Interviewer: What chemical problem does this site pose?

Designer: The target is a hemerythrin from Acidobacteriota, and its largely helical surface mixes acidic side chains with hydrophobic ones. Our antibody Fv has to cover the greasy parts without leaving charges unpartnered. Every structure and outcome here is a computational prediction, not an assay result.

Interviewer: The target sequence is: MALITWDARLETGHPTIDEQHKALIDAYNALHYAMKQGKGKDELHKVLSFLADYTVSHFRMEEDLMAAHAYAGAQRHKELHADLVAKVTDLVHKLNSGQAMLTLQVMDFLEGWLVEHIQGEDYRLAQALRA

The starting antibody, numbered sequentially along each chain, is: VH: QVQLQQSAAELARPGASVKMSCKASGYTFTYHKMHWIKQRPGQGLEWIGYIRPGLGKIEYNQKFRDKTTLTADKSSSTAYMQLSSLTSEDSAVYYCARFAAFGDNSSYWGQGTLVTVSA VL: QAVVTQESALTTSPGETVTLTCRSSTGAVGDDHYANWVQEKPDHLFTGLIGGDLNRVPGVPARFSGSLIGDKAALTITGAQTEDEAIYFCALSSLDLSVFGGGTKLTVL

In silico complex, binder last:
């Protein structure tokens, strides 16, 4: 019952990036599954917080690779990372304070964002790292 | 700015197939679902399904699963819908649409493609 | 398969507040579904009004607001105007599917 199934279309060719992308997708699918099973708000908040923390860690790893390689696309790529982190961080804060609820619309956004970022921006980064 | 430009009206005979297009511009095509909606004359809206062009994920209203095929071409930012085995019940205006979503509260509708099925 | 129910018709007057509702047969709007509100004007002119997060779509007049009332989604027009006469659809989305309601024809007299 996974929303995103890992397959070759998501591979960037960089072993560390691909390993972490698989973990991100697994965490996203776990959150979706928990929502579909009707888990309580406290459990959903914990799963979302884990996904958010892993996302931040993964982005830091990619940004370290960009800096070490002097990647020409680094500024735009980091801006996309910062934009997502800001949105997710704000959502987590609102959920923890009772000012928002986790919704299926948020899950739909994350699905689209993750897939486009992996296939576009992270793919281009991985190719640049091999050159 | 953002535009969903749909292909021209179709006149078809029963039993035929038609394929219509929806070209997106002004936003990142692969980040968002593209929904398809049917409206028969004097009637409300029926949701047909969506495609998520990134992975090619598709969900259909079960009523339309055997009638419709959704595809997308990422390189041209164009979504397609094919209607098969046409009957008079398929005569309608068909819309593509992007619904307002978390992180981008914009909504856009194509102008519609009229399909007329007549003997 | 979810059935989405809206009032078939409502009548209001200029300056009045009117609330349209949208209910799913399979669960509460909110955790189980999210709603989009769409306006249809003559000649098949469709305009998104309210997104699933209950925020107005950019460019939509402030008199339109979205909310949840009990298990239902609601669209409220505060200070209705004659140009608000239209058909209003809600689309309720679950993880896998979306369903339109039958639409509410709003008359402003």
């Amino acid at each position: 019952m996974a929303l995103i199934t890992w397959d070759a279309r998501l591979e960037t060719g960089h072993p560390t990036i691909d390993e972490q992308h698989k973990a991100l997708i697994d965490a996203y699918n776990a959150l979706h599954y928990a929502m579909k099973q009707g888990k309580g708000k406290d459990e959903l908040h914990k799963v979302l917080s884990f996904l958010a923390d892993y996302t931040v860690s993964h982005f830091r790893m990619e940004e370290d690779l960009m800096a070490a390689h002097a990647y020409a696309g680094a500024q735009r790529h980091k801006e996309l990372h910062a934009d997502l982190v800001a949105k997710v961080t704000d959502l987590v804060h609102k959920l923890n304070s009772g000012q928002a609820m986790l919704t299926l619309q948020v899950m739909d956004f994350l699905e689209g964002w993750l897939v486009e970022h992996i296939q576009g921006e992270d793919y281009r980064l991985a190719q640049a790292l091999r050159a | 700015q953002v535009q969903l430009q749909q292909s021209a009206a179709e006149l078809a005979r029963p039993g035929a197939s038609v394929k219509m297009s929806c070209k997106a511009s002004g936003y990142t095509f692969t980040y968002h679902k593209m929904h398809w909606i049917k409206q028969r004359p004097g009637q409300g809206l029926e949701w047909i399904g969506y495609i998520r062009p990134g992975l090619g994920k598709i969900e259909y209203n079960q009523k339309f699963r055997d009638k419709t095929t959704l595809t997308a071409d990422k390189s041209s930012s164009t979504a397609y819908m094919q209607l098969s085995s046409l009957t008079s019940e398929d005569s309608a205006v068909y819309y593509c649409a992007r619904f307002a979503a978390f992180g981008d509260n914009s909504s856009y509708w194509g102008q519609g493609t009229l399909v007329t099925v007549s003997a | 398969q979810a059935v989405v129910t809206q009032e078939s018709a409502l009548t209001t007057s200029p300056g009045e507040t009117v609330t349209l509702t949208c209910r799913s047969s399979t669960g509460a709007v909110g955790d189980d579904h999210y709603a989009n509100w769409v306006q249809e004007k003559p000649d098949h002119l469709f305009t998104g009004l309210i997104g699933g997060d209950l925020n107005r779509v950019p460019g939509v007049p402030a008199r339109f607001s979205g909310s949840l009332i009990g298990d239902k989604a609601a669209l409220t027009i505060t200070g209705a105007q004659t140009e608000d006469e239209a058909i209003y659809f809600c689309a309720l989305s679950s993880l896998d599917l979306s369903v339109f309601g039958g639409g509410t024809k709003l008359t402003v007299l």

One variant swaps heavy-chain K to S at position 33 and L to W at 55, plus light-chain G to A at 52 and S to L at 94. Summarise the consequence.

Designer: Greatly reduced predicted binding, with no reliable pose. In the starting design, heavy-chain K33 forms a salt bridge with target D108, and heavy-chain L55 rests against target I4 and V115. Serine gives up the charge and tryptophan adds bulk, but I can't assign blame among four swaps.

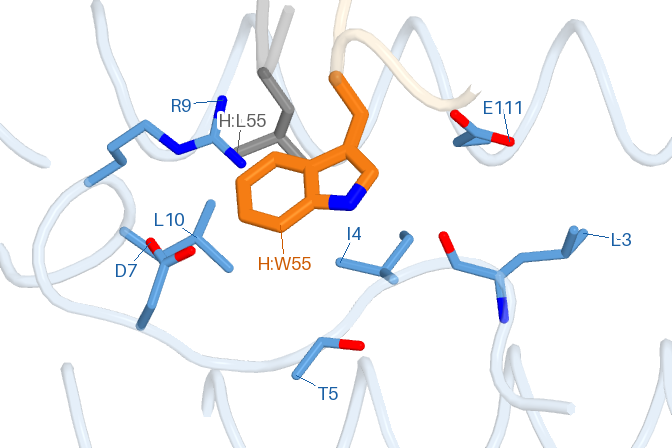
Heavy-chain L to W at position 55 near target I4, R9 and L10, with the old side chain gray, the new one orange and target residues blue. Each close-up shows one of several predicted models, with close polar atoms joined by dashes; a bond that most other predictions lack is treated as absent in the text.

Interviewer: How does binding shift, if at all, with heavy-chain G to L at position 54 and F to I at 102?

Designer: The prediction shifts far downward, and no placement is trustworthy. Heavy-chain F102, in CDR-H3, lies against target Q105, V106 and F109, a patch isoleucine may cover poorly. Heavy-chain G54, in CDR-H2, skims target V115 and Q119, where leucine may crowd in.

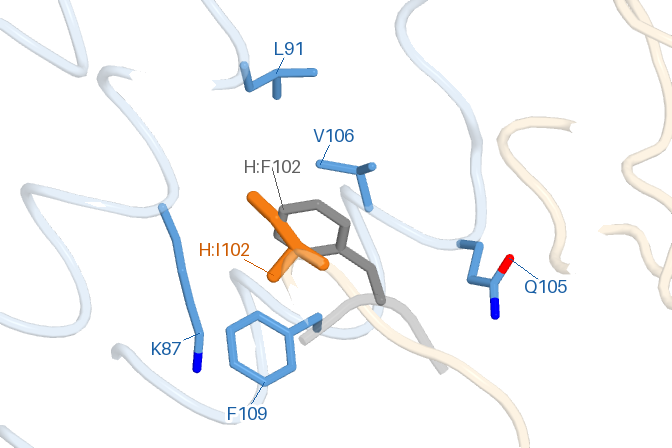
Heavy-chain F to I at position 102, with target Q105, V106 and F109.

Interviewer: Should heavy-chain Y to I at position 31, with light-chain D to N at 31, go into affinity maturation?

Designer: Yes, the pair is predicted to boost binding and becomes the current lead. The tyrosine, in CDR-H1, touches target W113 and E116; isoleucine keeps both and adds F109 and G112. A compact, branched side chain plausibly nestles closer to the helix. The light-chain residue only grazes the target before and after, though its lost charge could contribute.

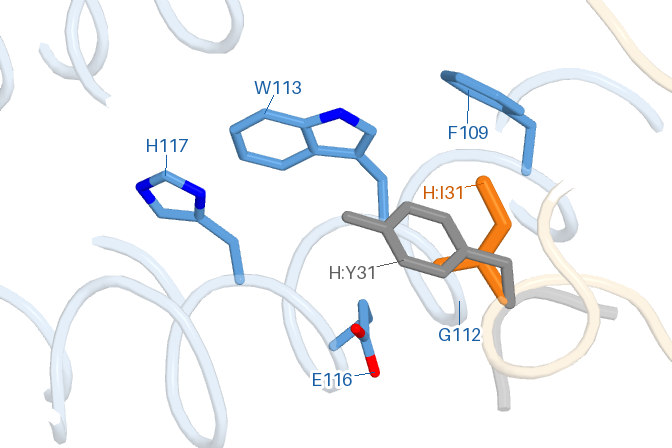
Heavy-chain Y to I at position 31, with target F109, G112, W113 and E116.

Interviewer: Take heavy-chain T to N at position 28, with light-chain G to Y at 30, S to G at 94 and L to N at 95. Where does that land relative to the current lead?

Designer: Above it in the predictions, so all four carry forward. Two positions that lacked steady contacts gain them: heavy-chain N28 hydrogen-bonds to target E116, and light-chain Y30 leans on target M101. Heavy-chain framework K74 also bonds to target Q119. These gains may outweigh what light-chain 95 gives up against target L3, H32, L104 and D108. Light-chain 94 stays marginal.

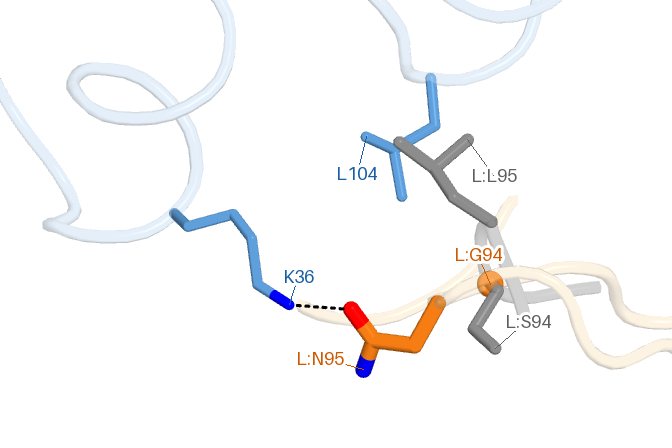
Light-chain L to N at position 95 and S to G at 94, with target K36 and L104 and the old binder overlaid on the new pose.

Interviewer: Frankly, is heavy-chain I to H at position 31, with H to M at 32, bad news?

Designer: Yes, predicted binding suffers badly. The new histidine still meets target F109, G112 and W113, and even hydrogen-bonds to E116. But methionine loses the old histidine's contact with target F109, and heavy-chain R52 loses its salt bridge to target D108. One added hydrogen bond apparently can't compensate.

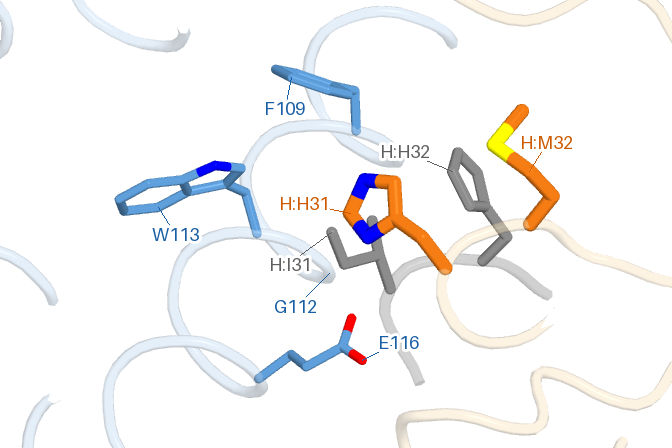
Heavy-chain I to H at position 31 and H to M at 32, with target F109, G112, W113 and E116.

Interviewer: Sum up heavy-chain T to P at position 30 with A to I at 101.

Designer: Sharply reduced binding is expected, and no dependable pose emerges. Heavy-chain T30 sits against target E116, while heavy-chain A101 just brushes target Q105. Proline may distort CDR-H1, or isoleucine may overfill the space beside CDR-H3.

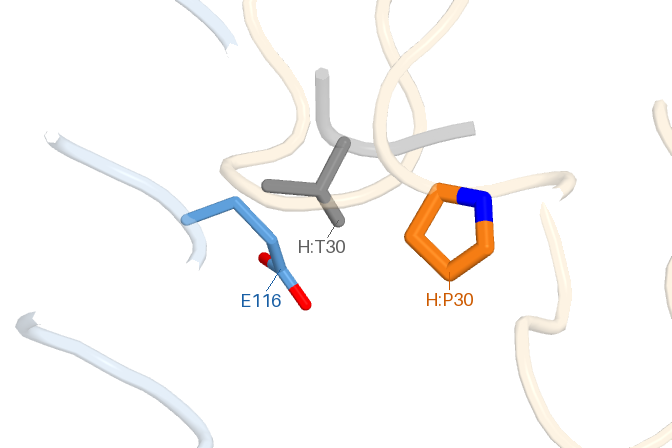
Heavy-chain T to P at position 30, with target E116.

Interviewer: Which way does binding move with heavy-chain K to L at position 33 and A to S at 101, plus light-chain N to D at 31 and D to E at 32?

Designer: Steeply downward, by prediction. Leucine can't replace the lysine's salt bridge and hardly reaches target D108. Hydrogen bonds to target E116 and Q119 also disappear. The other three positions have little contact either way, so I suspect the lost charge pair, though it isn't isolated.

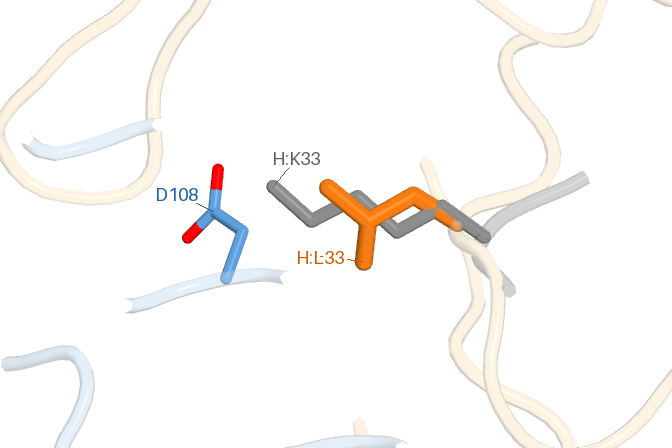
Heavy-chain K to L at position 33, with target D108.

Interviewer: Should we advance heavy-chain I to L at position 31, G to L at 54 and A to G at 100, with light-chain Y to L at 34?

Designer: No, that is predicted to undermine binding. Light-chain Y34 lies along target L104 and Q105 and hydrogen-bonds to D108; leucine, shorter and without a hydroxyl, keeps none of that. Heavy-chain L31 loses target F109 and W113. Heavy-chain L54 gains packing on target E111 and V115, apparently too little, and heavy-chain 100 retains its backbone bond to target Q105.

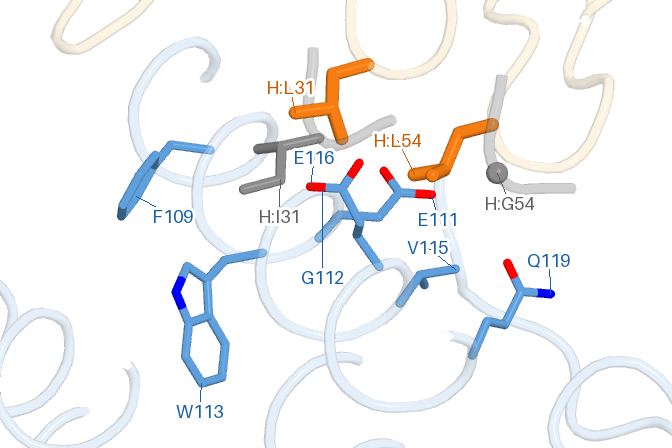
Heavy-chain I to L at position 31 and G to L at 54, with target F109, E111, W113 and V115.

Interviewer: Where does light-chain L to D at position 97 rank against the current lead?

Designer: Above it, as computed, and it becomes the current lead. Neither residue at this CDR-L3 position steadily touches the target, so direct contacts don't explain it. Elsewhere, light-chain Y30 picks up target T103 and light-chain D53 makes a backbone hydrogen bond with target Q105, hinting at an indirect effect.

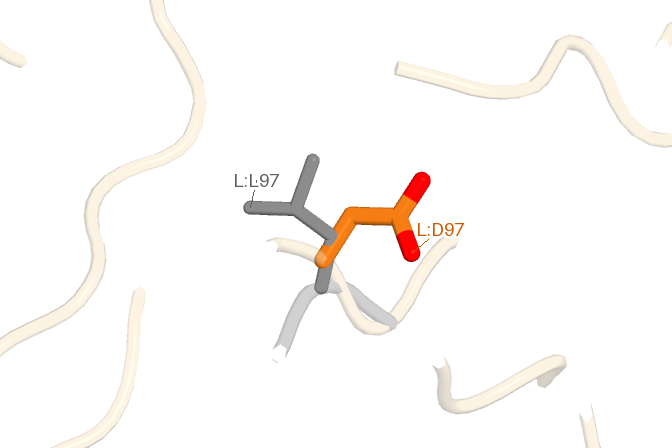
Light-chain L to D at position 97, with no target residue close enough to draw.

Interviewer: Is heavy-chain G to K at position 54 bad news?

Designer: Yes, modelled binding suffers severely, and the pose becomes uncertain. Lysine might seem suited to an acidic neighbourhood, but this swap alone does the damage. Glycine may be needed for the close approach to target V115 and Q119, or for the loop's backbone shape.

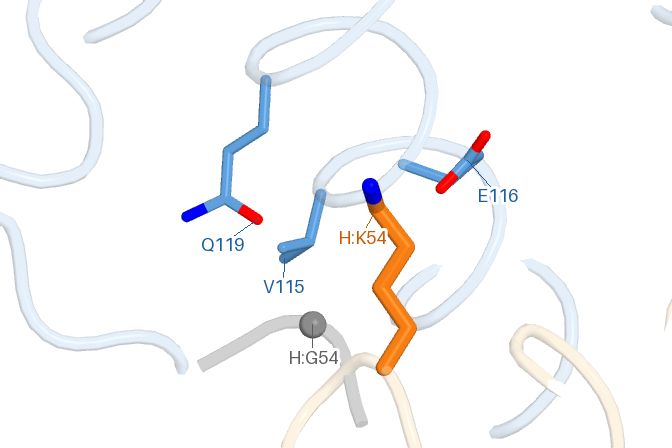
Heavy-chain G to K at position 54, with target V115, E116 and Q119.

Interviewer: What is the consequence of heavy-chain I to M at position 31?

Designer: Reduced predicted binding. Methionine keeps target G112, W113 and E116 but misses F109, and heavy-chain N28 lets go of target E116. Leucine also misses F109, which suggests that isoleucine's shape matters beyond mere hydrophobicity.

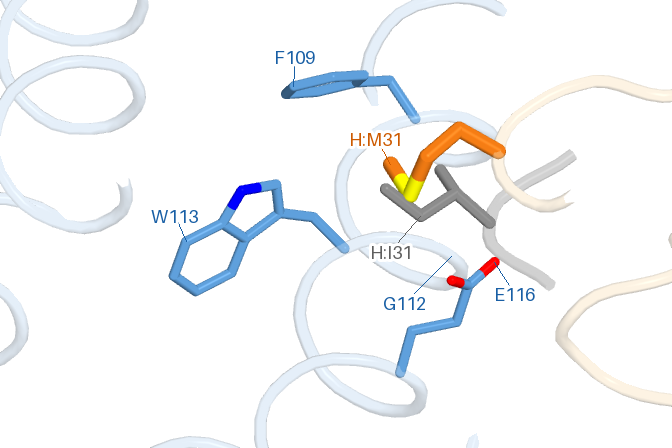
Heavy-chain I to M at position 31, with target F109, G112, W113 and E116.

Interviewer: How does binding shift with heavy-chain G to H at position 54 and light-chain Y to L at 30?

Designer: It is expected to fall a long way. Histidine adds a hydrogen bond to target E111 and packing on V115, yet heavy-chain I31 slips off target F109. Light-chain L30 only grazes target M101, where tyrosine covers both M101 and T103. Either swap could be responsible.

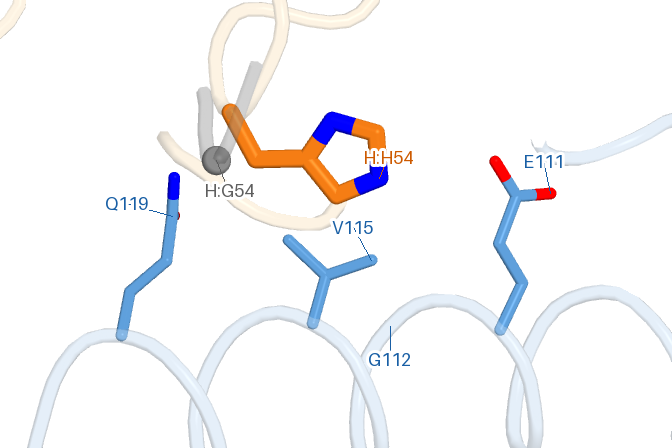
Heavy-chain G to H at position 54, with target E111, G112, V115 and Q119.

Interviewer: Should heavy-chain N to K at position 28 and K to Y at 57 go forward?

Designer: No, the pair seems to weaken modelled binding. Heavy-chain K28 trades a hydrogen bond for a salt bridge with target E116, but sits near the like charge of target R76. Tyrosine loses the salt bridge from heavy-chain 57 to target E111 and finds no replacement. Repulsion, the lost pairing or both may account for it.

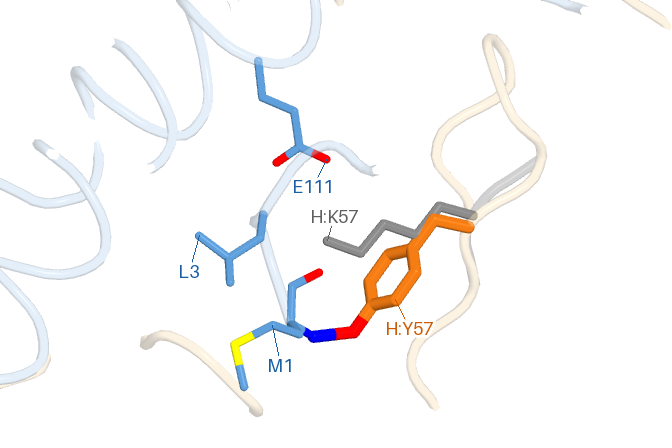
Heavy-chain K to Y at position 57, with target M1, L3 and E111.

Interviewer: Where does a variant land with heavy-chain G to L at position 54, L to M at 55 and F to W at 102, plus light-chain G to I at 94?

Designer: Far below the current lead in the predictions. The pose shifts, and tryptophan, despite its size, loses phenylalanine's contacts with target K87 and L91. Heavy-chain L54 presses on target G112, V115 and E116, perhaps levering CDR-H1 away, as that loop sheds contacts. Methionine preserves the old leucine's contacts, and light-chain I94 makes no steady ones.

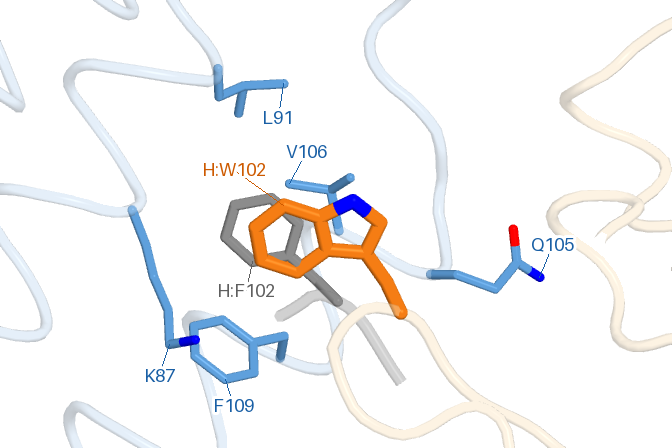
Heavy-chain F to W at position 102, with target K87, L91, V106 and F109.

Interviewer: Is heavy-chain L to Y at position 55 bad news?

Designer: No, it's neutral news: predicted binding is about the same, and leucine stays. Tyrosine gives up target R9 and L10, keeps V115 and adds G112, while heavy-chain N28 loses target E116. The contacts don't clearly explain why this evens out.

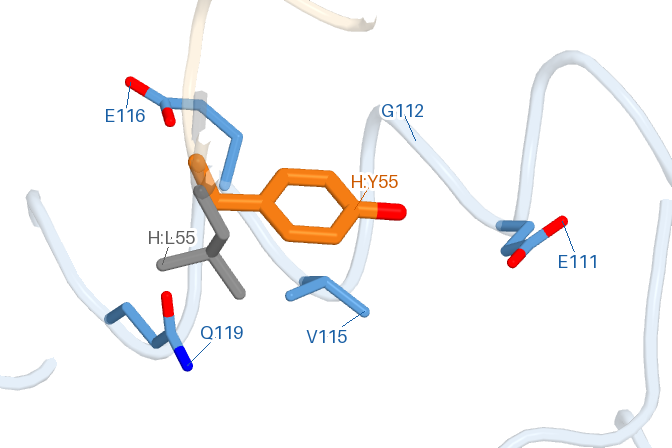
Heavy-chain L to Y at position 55, with target E111, G112 and V115 and the old binder overlaid on the new pose.

Interviewer: Which design comes out best overall?

Designer: The one with heavy-chain N28 and I31 and light-chain Y30, N31, G94, N95 and D97. Its predicted binding is far better than the starting design's, with a confidently modelled interface in which light-chain N95 hydrogen-bonds to target H32.

Its sequence is: VH: QVQLQQSAAELARPGASVKMSCKASGYNFTIHKMHWIKQRPGQGLEWIGYIRPGLGKIEYNQKFRDKTTLTADKSSSTAYMQLSSLTSEDSAVYYCARFAAFGDNSSYWGQGTLVTVSA VL: QAVVTQESALTTSPGETVTLTCRSSTGAVYNDHYANWVQEKPDHLFTGLIGGDLNRVPGVPARFSGSLIGDKAALTITGAQTEDEAIYFCALSGNDDSVFGGGTKLTVL

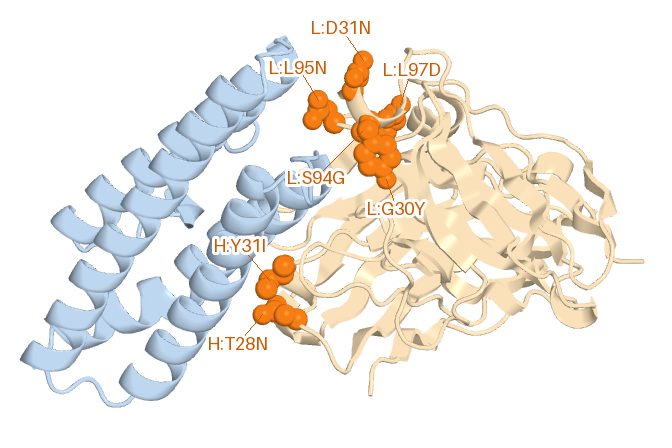
The whole final complex, with the target pale blue, the binder pale orange and side chains that differ from the start as orange spheres.

Interviewer: So what does this target want from a binder?

Designer: The predictions favor positive partners for target D108 and E111, supplied by heavy-chain K33, R52 and K57, and neutral hydrogen-bond donors at heavy-chain 28 for target E116 and light-chain 34 for target D108. Around target F109, they favor branched isoleucine at heavy-chain 31, histidine at 32 and phenylalanine at 102. Light-chain Y30 covers target M101 and T103 with its ring, and aspartate is preferred to leucine at light-chain 97. Heavy-chain 55 tolerates leucine or tyrosine.

They argue against stripping those salt bridges or replacing glycine at heavy-chain 54, where every variant with a larger residue fares worse, even when it adds contacts. Since most swaps come in groups, the firmest single-position evidence concerns heavy-chain 31, 54 and 55 and light-chain 97.